Side-chain swaps in a minibinder against Type IV secretion protein Rhs

The target is Type IV secretion protein Rhs from Sutterellaceae.

Target sequence: MKDSQEIRTTRRAVIMGLLLAASGAAFADTKFYDRYGSYTGKRTDDGKFYDRYGAYQGKVSKDGKFYDRSGAYQGKQSSDGKYYDRYGAYQGKQSKDGKYYDRNGAYDGKKSKDGKYYDRYGAYQGKAQ

Starting binder sequence: MTVRYVIEFVRRNGVFFLEVREKGSRRRIDIPVAAPVGDDREVDLPAGLTEEEIVAEVSRLLA

A model of the two together, with the target as the first chain:
Amino acid sequence: MKDSQEIRTTRRAVIMGLLLAASGAAFADTKFYDRYGSYTGKRTDDGKFYDRYGAYQGKVSKDGKFYDRSGAYQGKQSSDGKYYDRYGAYQGKQSKDGKYYDRNGAYDGKKSKDGKYYDRYGAYQGKAQ
Amino acid sequence: MTVRYVIEFVRRNGVFFLEVREKGSRRRIDIPVAAPVGDDREVDLPAGLTEEEIVAEVSRLLA
């Protein structure tokens, strides 16, 4: 009976690609746009960053570690949303409600649920889609 | 001749950007970066660079 295998194959194929594409992000890059709607670059689903000219700008690994375009470690984001630089010094955090705070605890903007960003003054700054 | 640029580090939902603009200008160029840290700075770049050349030069300075 092909239905069971097809269902499992579909689930595995979706897991290998289409399931992540059901979330949209697995097959589609996350694209970044500035406050004027201009494309500024992207992040691929394996965490690689490219600028608007297609040049590689670094990556973030699955464990939250950041590496620049030359492969040098630049810091990390821990699972609680805190950011640390390459020397381990605290650099700020993103709270679960989408708000960002700098290393001094000062409010530094937010991301709304639709992927739009706002700065500390509430001004629209762009989006990720 | 050189032109003074302002580079600002900006956070957007787990993605960090550099905003690059000529000092005194409101026009900005955003460069995504894979770094949770960055300092604001000013740099002098040769006059007459294209936007792509500015992006490439700034990316080299901050690598």

All structures here are computed, and every effect on binding is a prediction drawn from them rather than a measurement.

Trial 1. F9N and V15I, made on the starting design, weaken predicted binding. In that design, binder Phe9 on the first strand has no consistent target contact, while Val15 on the second strand rests against target Phe32 and Phe49. The variant cannot be placed reliably on the target, so its contacts offer no explanation. The starting design remains the current lead.

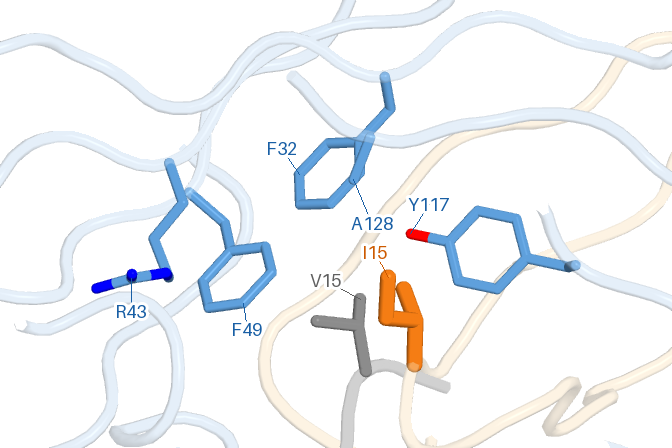
V15I near target Phe32 and Phe49, with the old side chain in gray, the new one in orange and target residues in blue. These views use one predicted model apiece and draw its polar contacts as dashes; the text follows the consensus of the predictions, so the two can differ.

Trial 2. With V15I and V33M, the modelled interface deteriorates. Both swaps enlarge a nonpolar binder side chain, one beside target Phe32 and Phe49, the other at a third-strand position with no regular partner. The binding arrangement is again uncertain, and neither swap can be singled out. The pair is dropped.

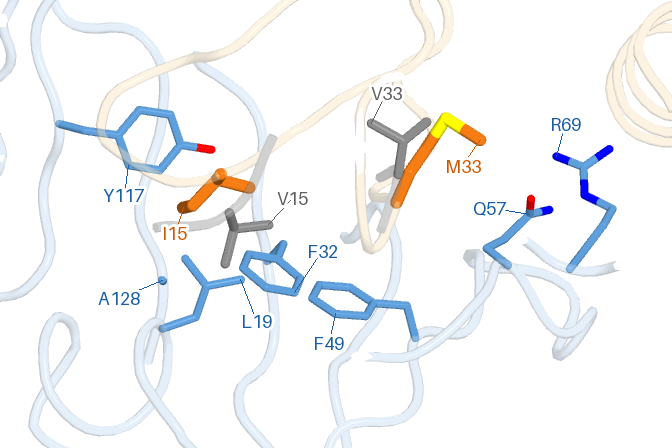
V15I and V33M with target Phe32, Phe49, Gln57 and Arg69.

Trial 3. The loop swaps N13L and P36K strengthen predicted binding, and the variant becomes the current lead. Binder Asn13 touches target Lys111 and Tyr117 and hydrogen-bonds through its backbone to Tyr100; Leu13 lies against target Phe32, Tyr117, Lys127 and Ala128. Binder Pro36 meets target Phe66, Gln74, Gly75 and Tyr83, whereas Lys36 only grazes Gln74. Elsewhere, binder Pro32 trades target Asp51 for Thr40 and Gly41, and binder Arg11 loses its salt bridge to target Asp108. Leucine's size and shape may suit this partly aromatic patch, although the gain belongs to the pair.

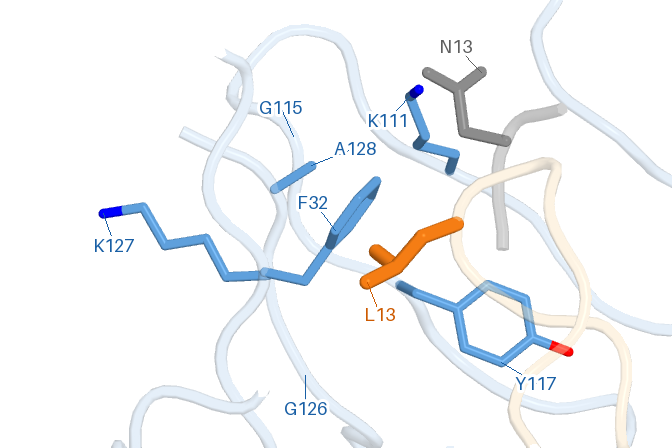
N13L with target Phe32, Lys111, Tyr117, Lys127 and Ala128.

Trial 4. R28K and A34S, both in loops, are predicted to be very harmful and are discarded. Lysine retains the positive charge that binder Arg28 holds near target Arg35. Binder Ala34 nestles against target Phe49, Gly58 and Lys59, with a backbone-to-backbone hydrogen bond to Gln57. A serine hydroxyl may be poorly accommodated there, but no dependable model of the variant complex is available to check this.

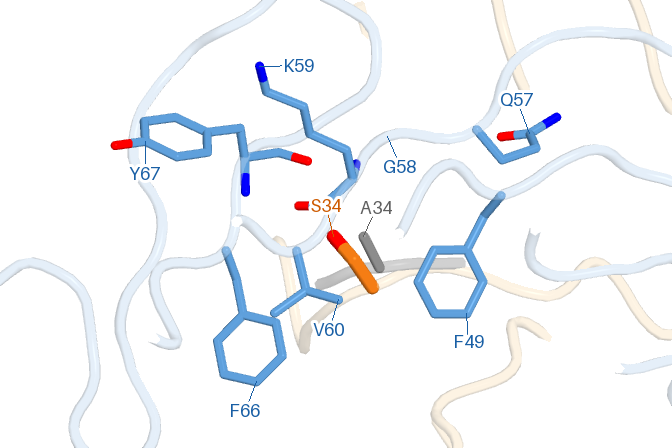
A34S overlaid on the earlier design's pose, with target Phe49, Gln57, Gly58 and Lys59.

Trial 5. The modelled interface improves when V15I is paired with S59N, and both swaps enter the current lead. Binder Ile15 keeps valine's partners, target Phe32 and Phe49. On the binder helix, Ser59 hydrogen-bonds to target Gln57 and contacts Arg69; Asn59 bonds to both Gln57 and Asp51. The longer amide, able to donate and accept hydrogen bonds, plausibly bridges these polar residues, though its effect is not isolated.

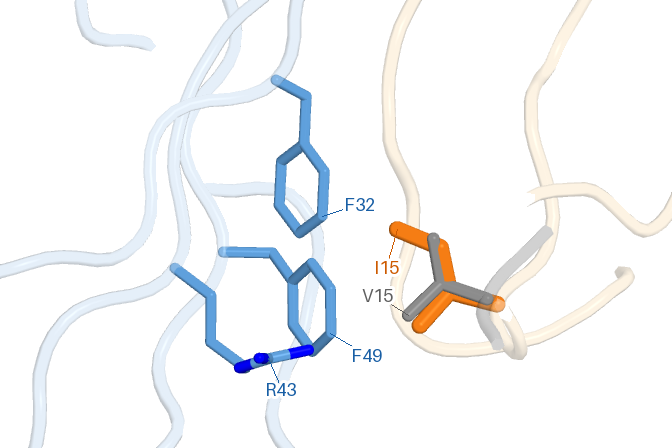
V15I with target Phe32, Arg43 and Phe49.

Trial 6. P32S and E52M make predicted binding much weaker, so the current lead stands. Binder Pro32, on the third strand, sits against target Phe32, Thr40 and Gly41, and binder Glu52, on the helix, leans on target Tyr53. The variant has no trustworthy bound position. Losing proline's rigid, nonpolar ring is one possible cause, but the helix swap could also contribute.

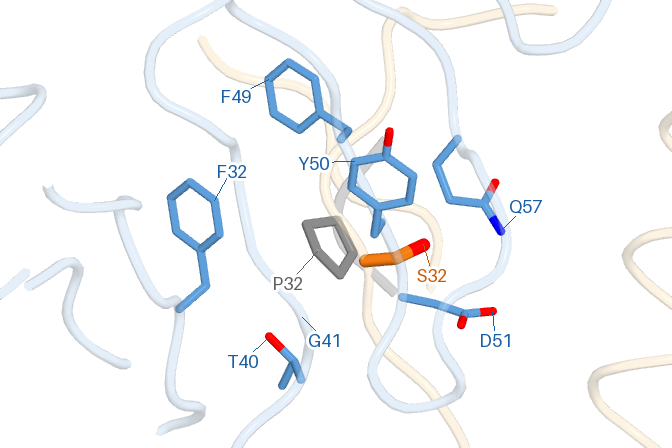
P32S overlaid on the earlier design's pose, with target Phe32, Thr40 and Gly41.

Trial 7. After L13D and N59D, the modelled interface deteriorates sharply, and neither swap is kept. Binder Leu13 contacts target Lys111, Tyr117 and Lys127, while binder Asn59 bonds to target Asp51 and Gln57. The new contacts cannot be assigned with confidence. Aspartate at 13 gives up nonpolar surface, and at 59 it would replace a hydrogen-bond donor with a negative charge likely to repel Asp51.

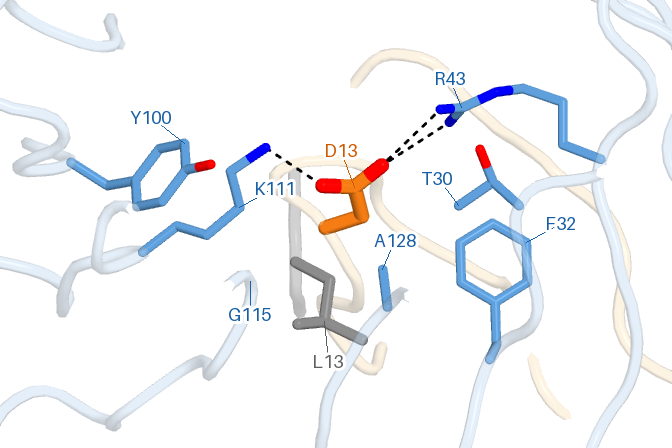
L13D with target Phe32, Tyr100 and Lys111.

Trial 8. D30E with N59R gives far weaker predicted binding and is set aside. Binder Asp30, on the third strand, touches target Thr40 near the like-charged Asp34; Glu30 merely brushes these and Arg35. Binder Arg59 forms a salt bridge with target Asp51, but loses the bond to Gln57 and brings its charge close to target Arg69. Those costs may outweigh the salt bridge.

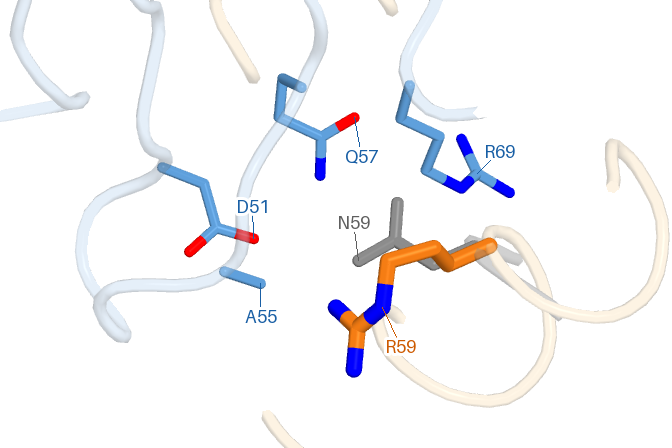
N59R with target Asp51, Ala55, Gln57 and Arg69.

Trial 9. D30Y and N59S are together predicted to be harmful, leaving the current lead unchanged. Binder Tyr30 rests on target Asp34 and Thr40 without aspartate's charge conflict. Binder Ser59 keeps the bond to target Gln57 and regains Arg69, but gives up Asp51. This fits a benefit from asparagine's longer reach, although the bulky tyrosine may carry its own cost.

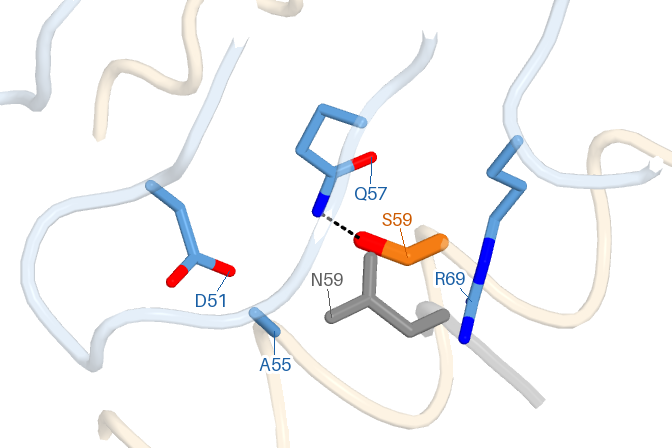
N59S with target Asp51, Gln57 and Arg69.

Trial 10. With R12M and P32A, predicted binding is much weaker, and the pair is dropped. Binder Arg12, on the first strand, lies against target Tyr117, and binder Pro32 covers target Phe32, Thr40 and Gly41. How the variant would dock is unclear. A second setback on replacing Pro32 suggests that its ring matters, but the loss of Arg12 may also be responsible.

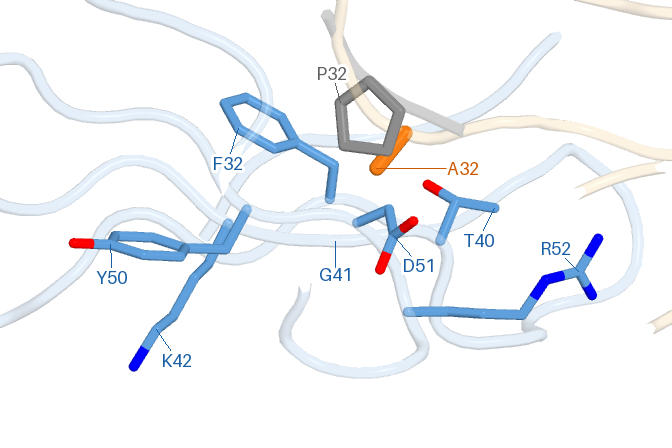
P32A with target Phe32, Thr40 and Gly41.

Trial 11. R28Q and N59T cause the modelled interface to deteriorate and are not retained. Binder Gln28 removes a positive charge near target Arg35, which it scarcely reaches. Binder Thr59 touches target Arg69 but lacks asparagine's bonds to Asp51 and Gln57, and binder Val55 loses target Tyr53. Any relief from repulsion seems too small to offset these losses along the helix.

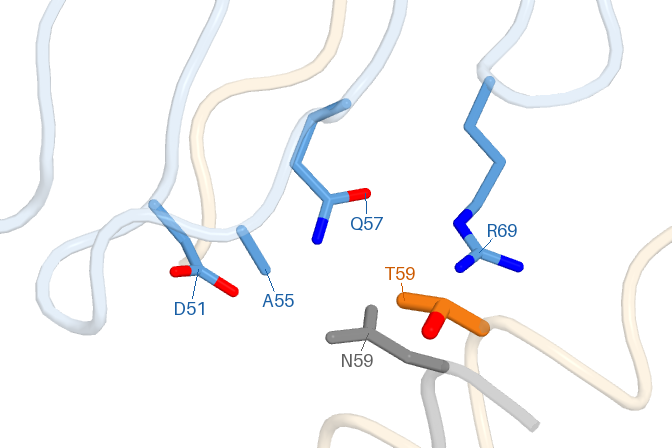
N59T with target Asp51, Gln57 and Arg69.

Trial 12. F9N and V33M are jointly predicted to be helpful and join the current lead. Binder Asn9, like phenylalanine, has no persistent target contact, and Met33 meets target Gln57 just as valine does. Elsewhere, binder Leu13, Ala35 and Val37 gain target Phe32, Asp68 and Arg69, respectively, while binder Gly14 loses its backbone bonds to target Tyr83 and Tyr100. The swapped residues' own contacts do not explain the gain. Each swap fares poorly alongside V15I in the starting design, so their effects appear to depend on the surrounding sequence.

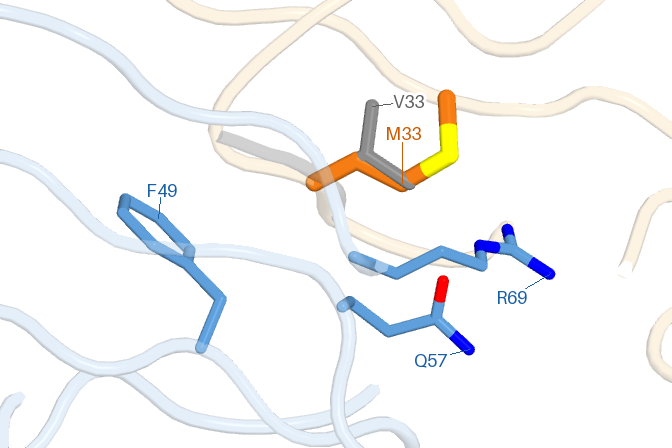
V33M with target Phe49, Gln57 and Arg69.

Trial 13. F17G and D30A greatly weaken predicted binding and are discarded. Binder Phe17, on the second strand, meets target Phe32, and binder Asp30 touches target Thr40. No reliable complex emerges for the variant. Glycine removes an aromatic contact and may loosen the strand, though trimming Asp30 could add to the damage.

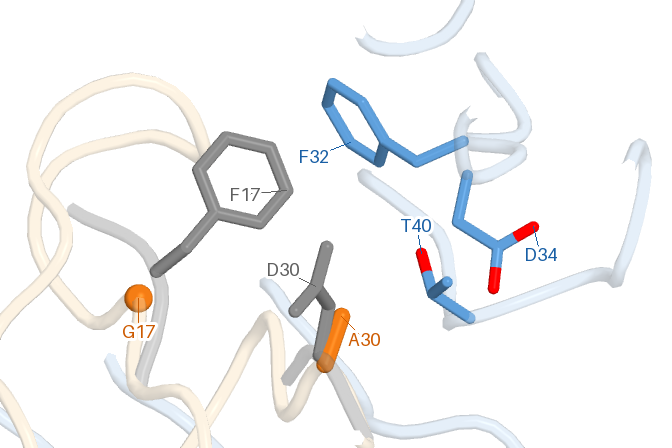
F17G and D30A overlaid on the earlier design's pose, with target Phe32, Asp34 and Thr40.

Trial 14. With L13F and N59F, the modelled interface deteriorates severely, and the current lead holds. Binder Phe13 keeps leucine's contacts with target Phe32, Tyr100, Lys111 and Tyr117 and adds Gly126, Lys127 and Ala128. Binder Phe59 lies against target Gln57 and Arg69, but cannot reproduce asparagine's hydrogen bonds to them or to Asp51. The added aromatic surface apparently fails to compensate for that polar network.

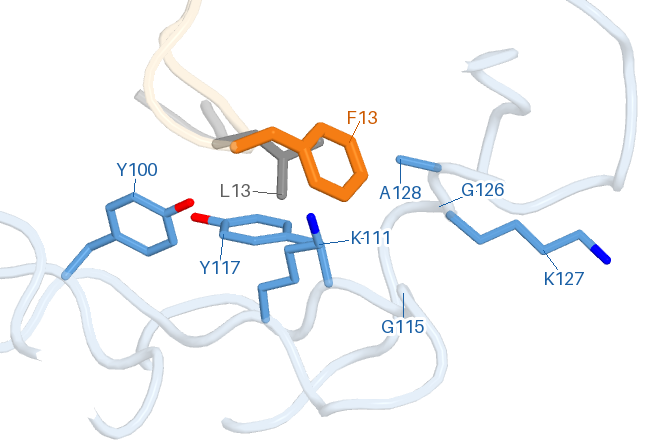
L13F with target Tyr100, Lys111, Tyr117, Gly126, Lys127 and Ala128.

Trial 15. L13V plus I31R is predicted to be very harmful and is not carried forward. Valine shortens the binder side chain that reaches target Phe32, Lys111 and Tyr117. Arginine puts a long, charged group where binder Ile31, on the third strand, rests against target Gln57. Either could disturb the fit, but the variant's placement is too uncertain to tell.

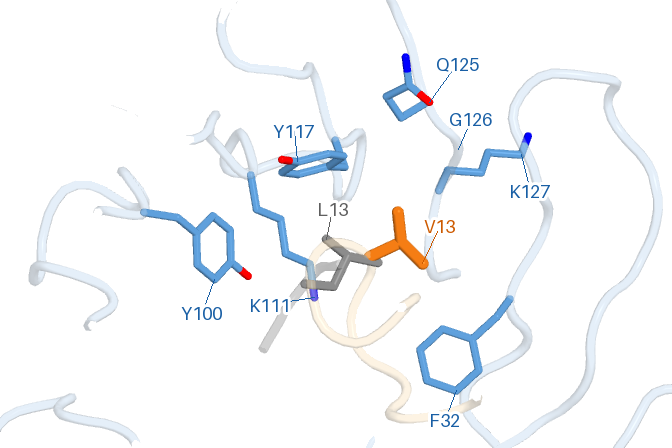
L13V with target Phe32, Tyr100, Lys111 and Tyr117.

Trial 16. R26Y and E52Q leave predicted binding far weaker, and both are dropped. Binder Arg26, in a loop, only skims target Arg35, while binder Glu52 lies on target Tyr53. The variant has no well-defined bound arrangement, and these modest contacts do not account for so large a loss. Both trials that replace Glu52 fare badly, though neither isolates it.

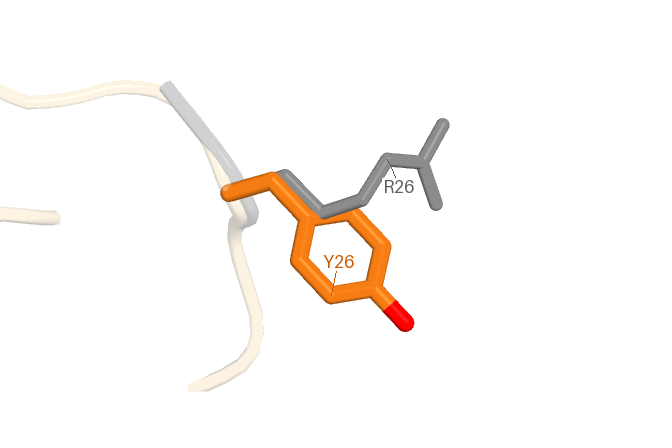
R26Y overlaid on the earlier design's pose, with no target residue close enough to be drawn.

Trial 17. After L13F and R28M, the modelled interface deteriorates greatly, so the current lead is retained. Binder Phe13 keeps the backbone bond to target Tyr100 and the contact with Tyr117, and gains Lys127, but loses Phe32 and Lys111. Binder Met28 hardly meets target Arg35, yet binder Arg12 now approaches that residue, so a like-charge pairing persists. Phenylalanine may fit position 13 less well than leucine, although it is never tested alone.

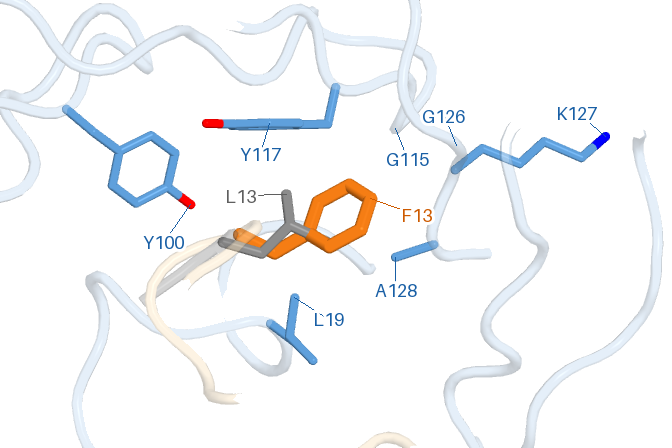
L13F with target Tyr100, Tyr117 and Lys127.

The best design overall comes from trial 12 and carries F9N, N13L, V15I, V33M, P36K and S59N. Its predicted binding is much stronger than that of the starting design, and its interface is modelled with confidence.

Final binder sequence: MTVRYVIENVRRLGIFFLEVREKGSRRRIDIPMAAKVGDDREVDLPAGLTEEEIVAEVNRLLA

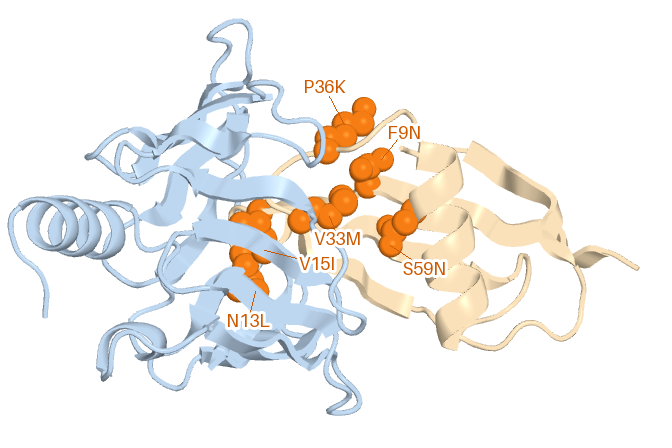
The whole final complex, with the target in pale blue, the binder in pale orange and side chains that differ from the start as orange spheres.

The predictions favor a binder that covers the target's aromatic residues with closely fitting nonpolar side chains. Binder Leu13 reaches target Phe32 and Tyr117, binder Ile15 spans target Phe32 and Phe49, and binder Phe17 and Pro32 also gather around target Phe32. Binder Ile31 and Met33 both meet target Gln57, whose backbone bonds to the small binder Ala34. On the helix, the preferred residue at 59 is asparagine, a neutral amide that hydrogen-bonds to target Asp51, Gln57 and Arg69. Binder Glu52 and Val55 rest on target Tyr53, and binder Glu51 forms a salt bridge with target Arg52.

The predictions disfavor designs with aspartate, valine or phenylalanine at binder position 13, or with charged, aromatic or short hydroxyl side chains at 59. They also argue against serine at 34, arginine at 31, glycine at 17, and the tested replacements for Pro32 and Glu52. No pair that removes the charge at binder position 28 or 30 improves predicted binding, despite the like charges nearby on the target. Because every trial combines two swaps, these preferences for individual positions remain inferences.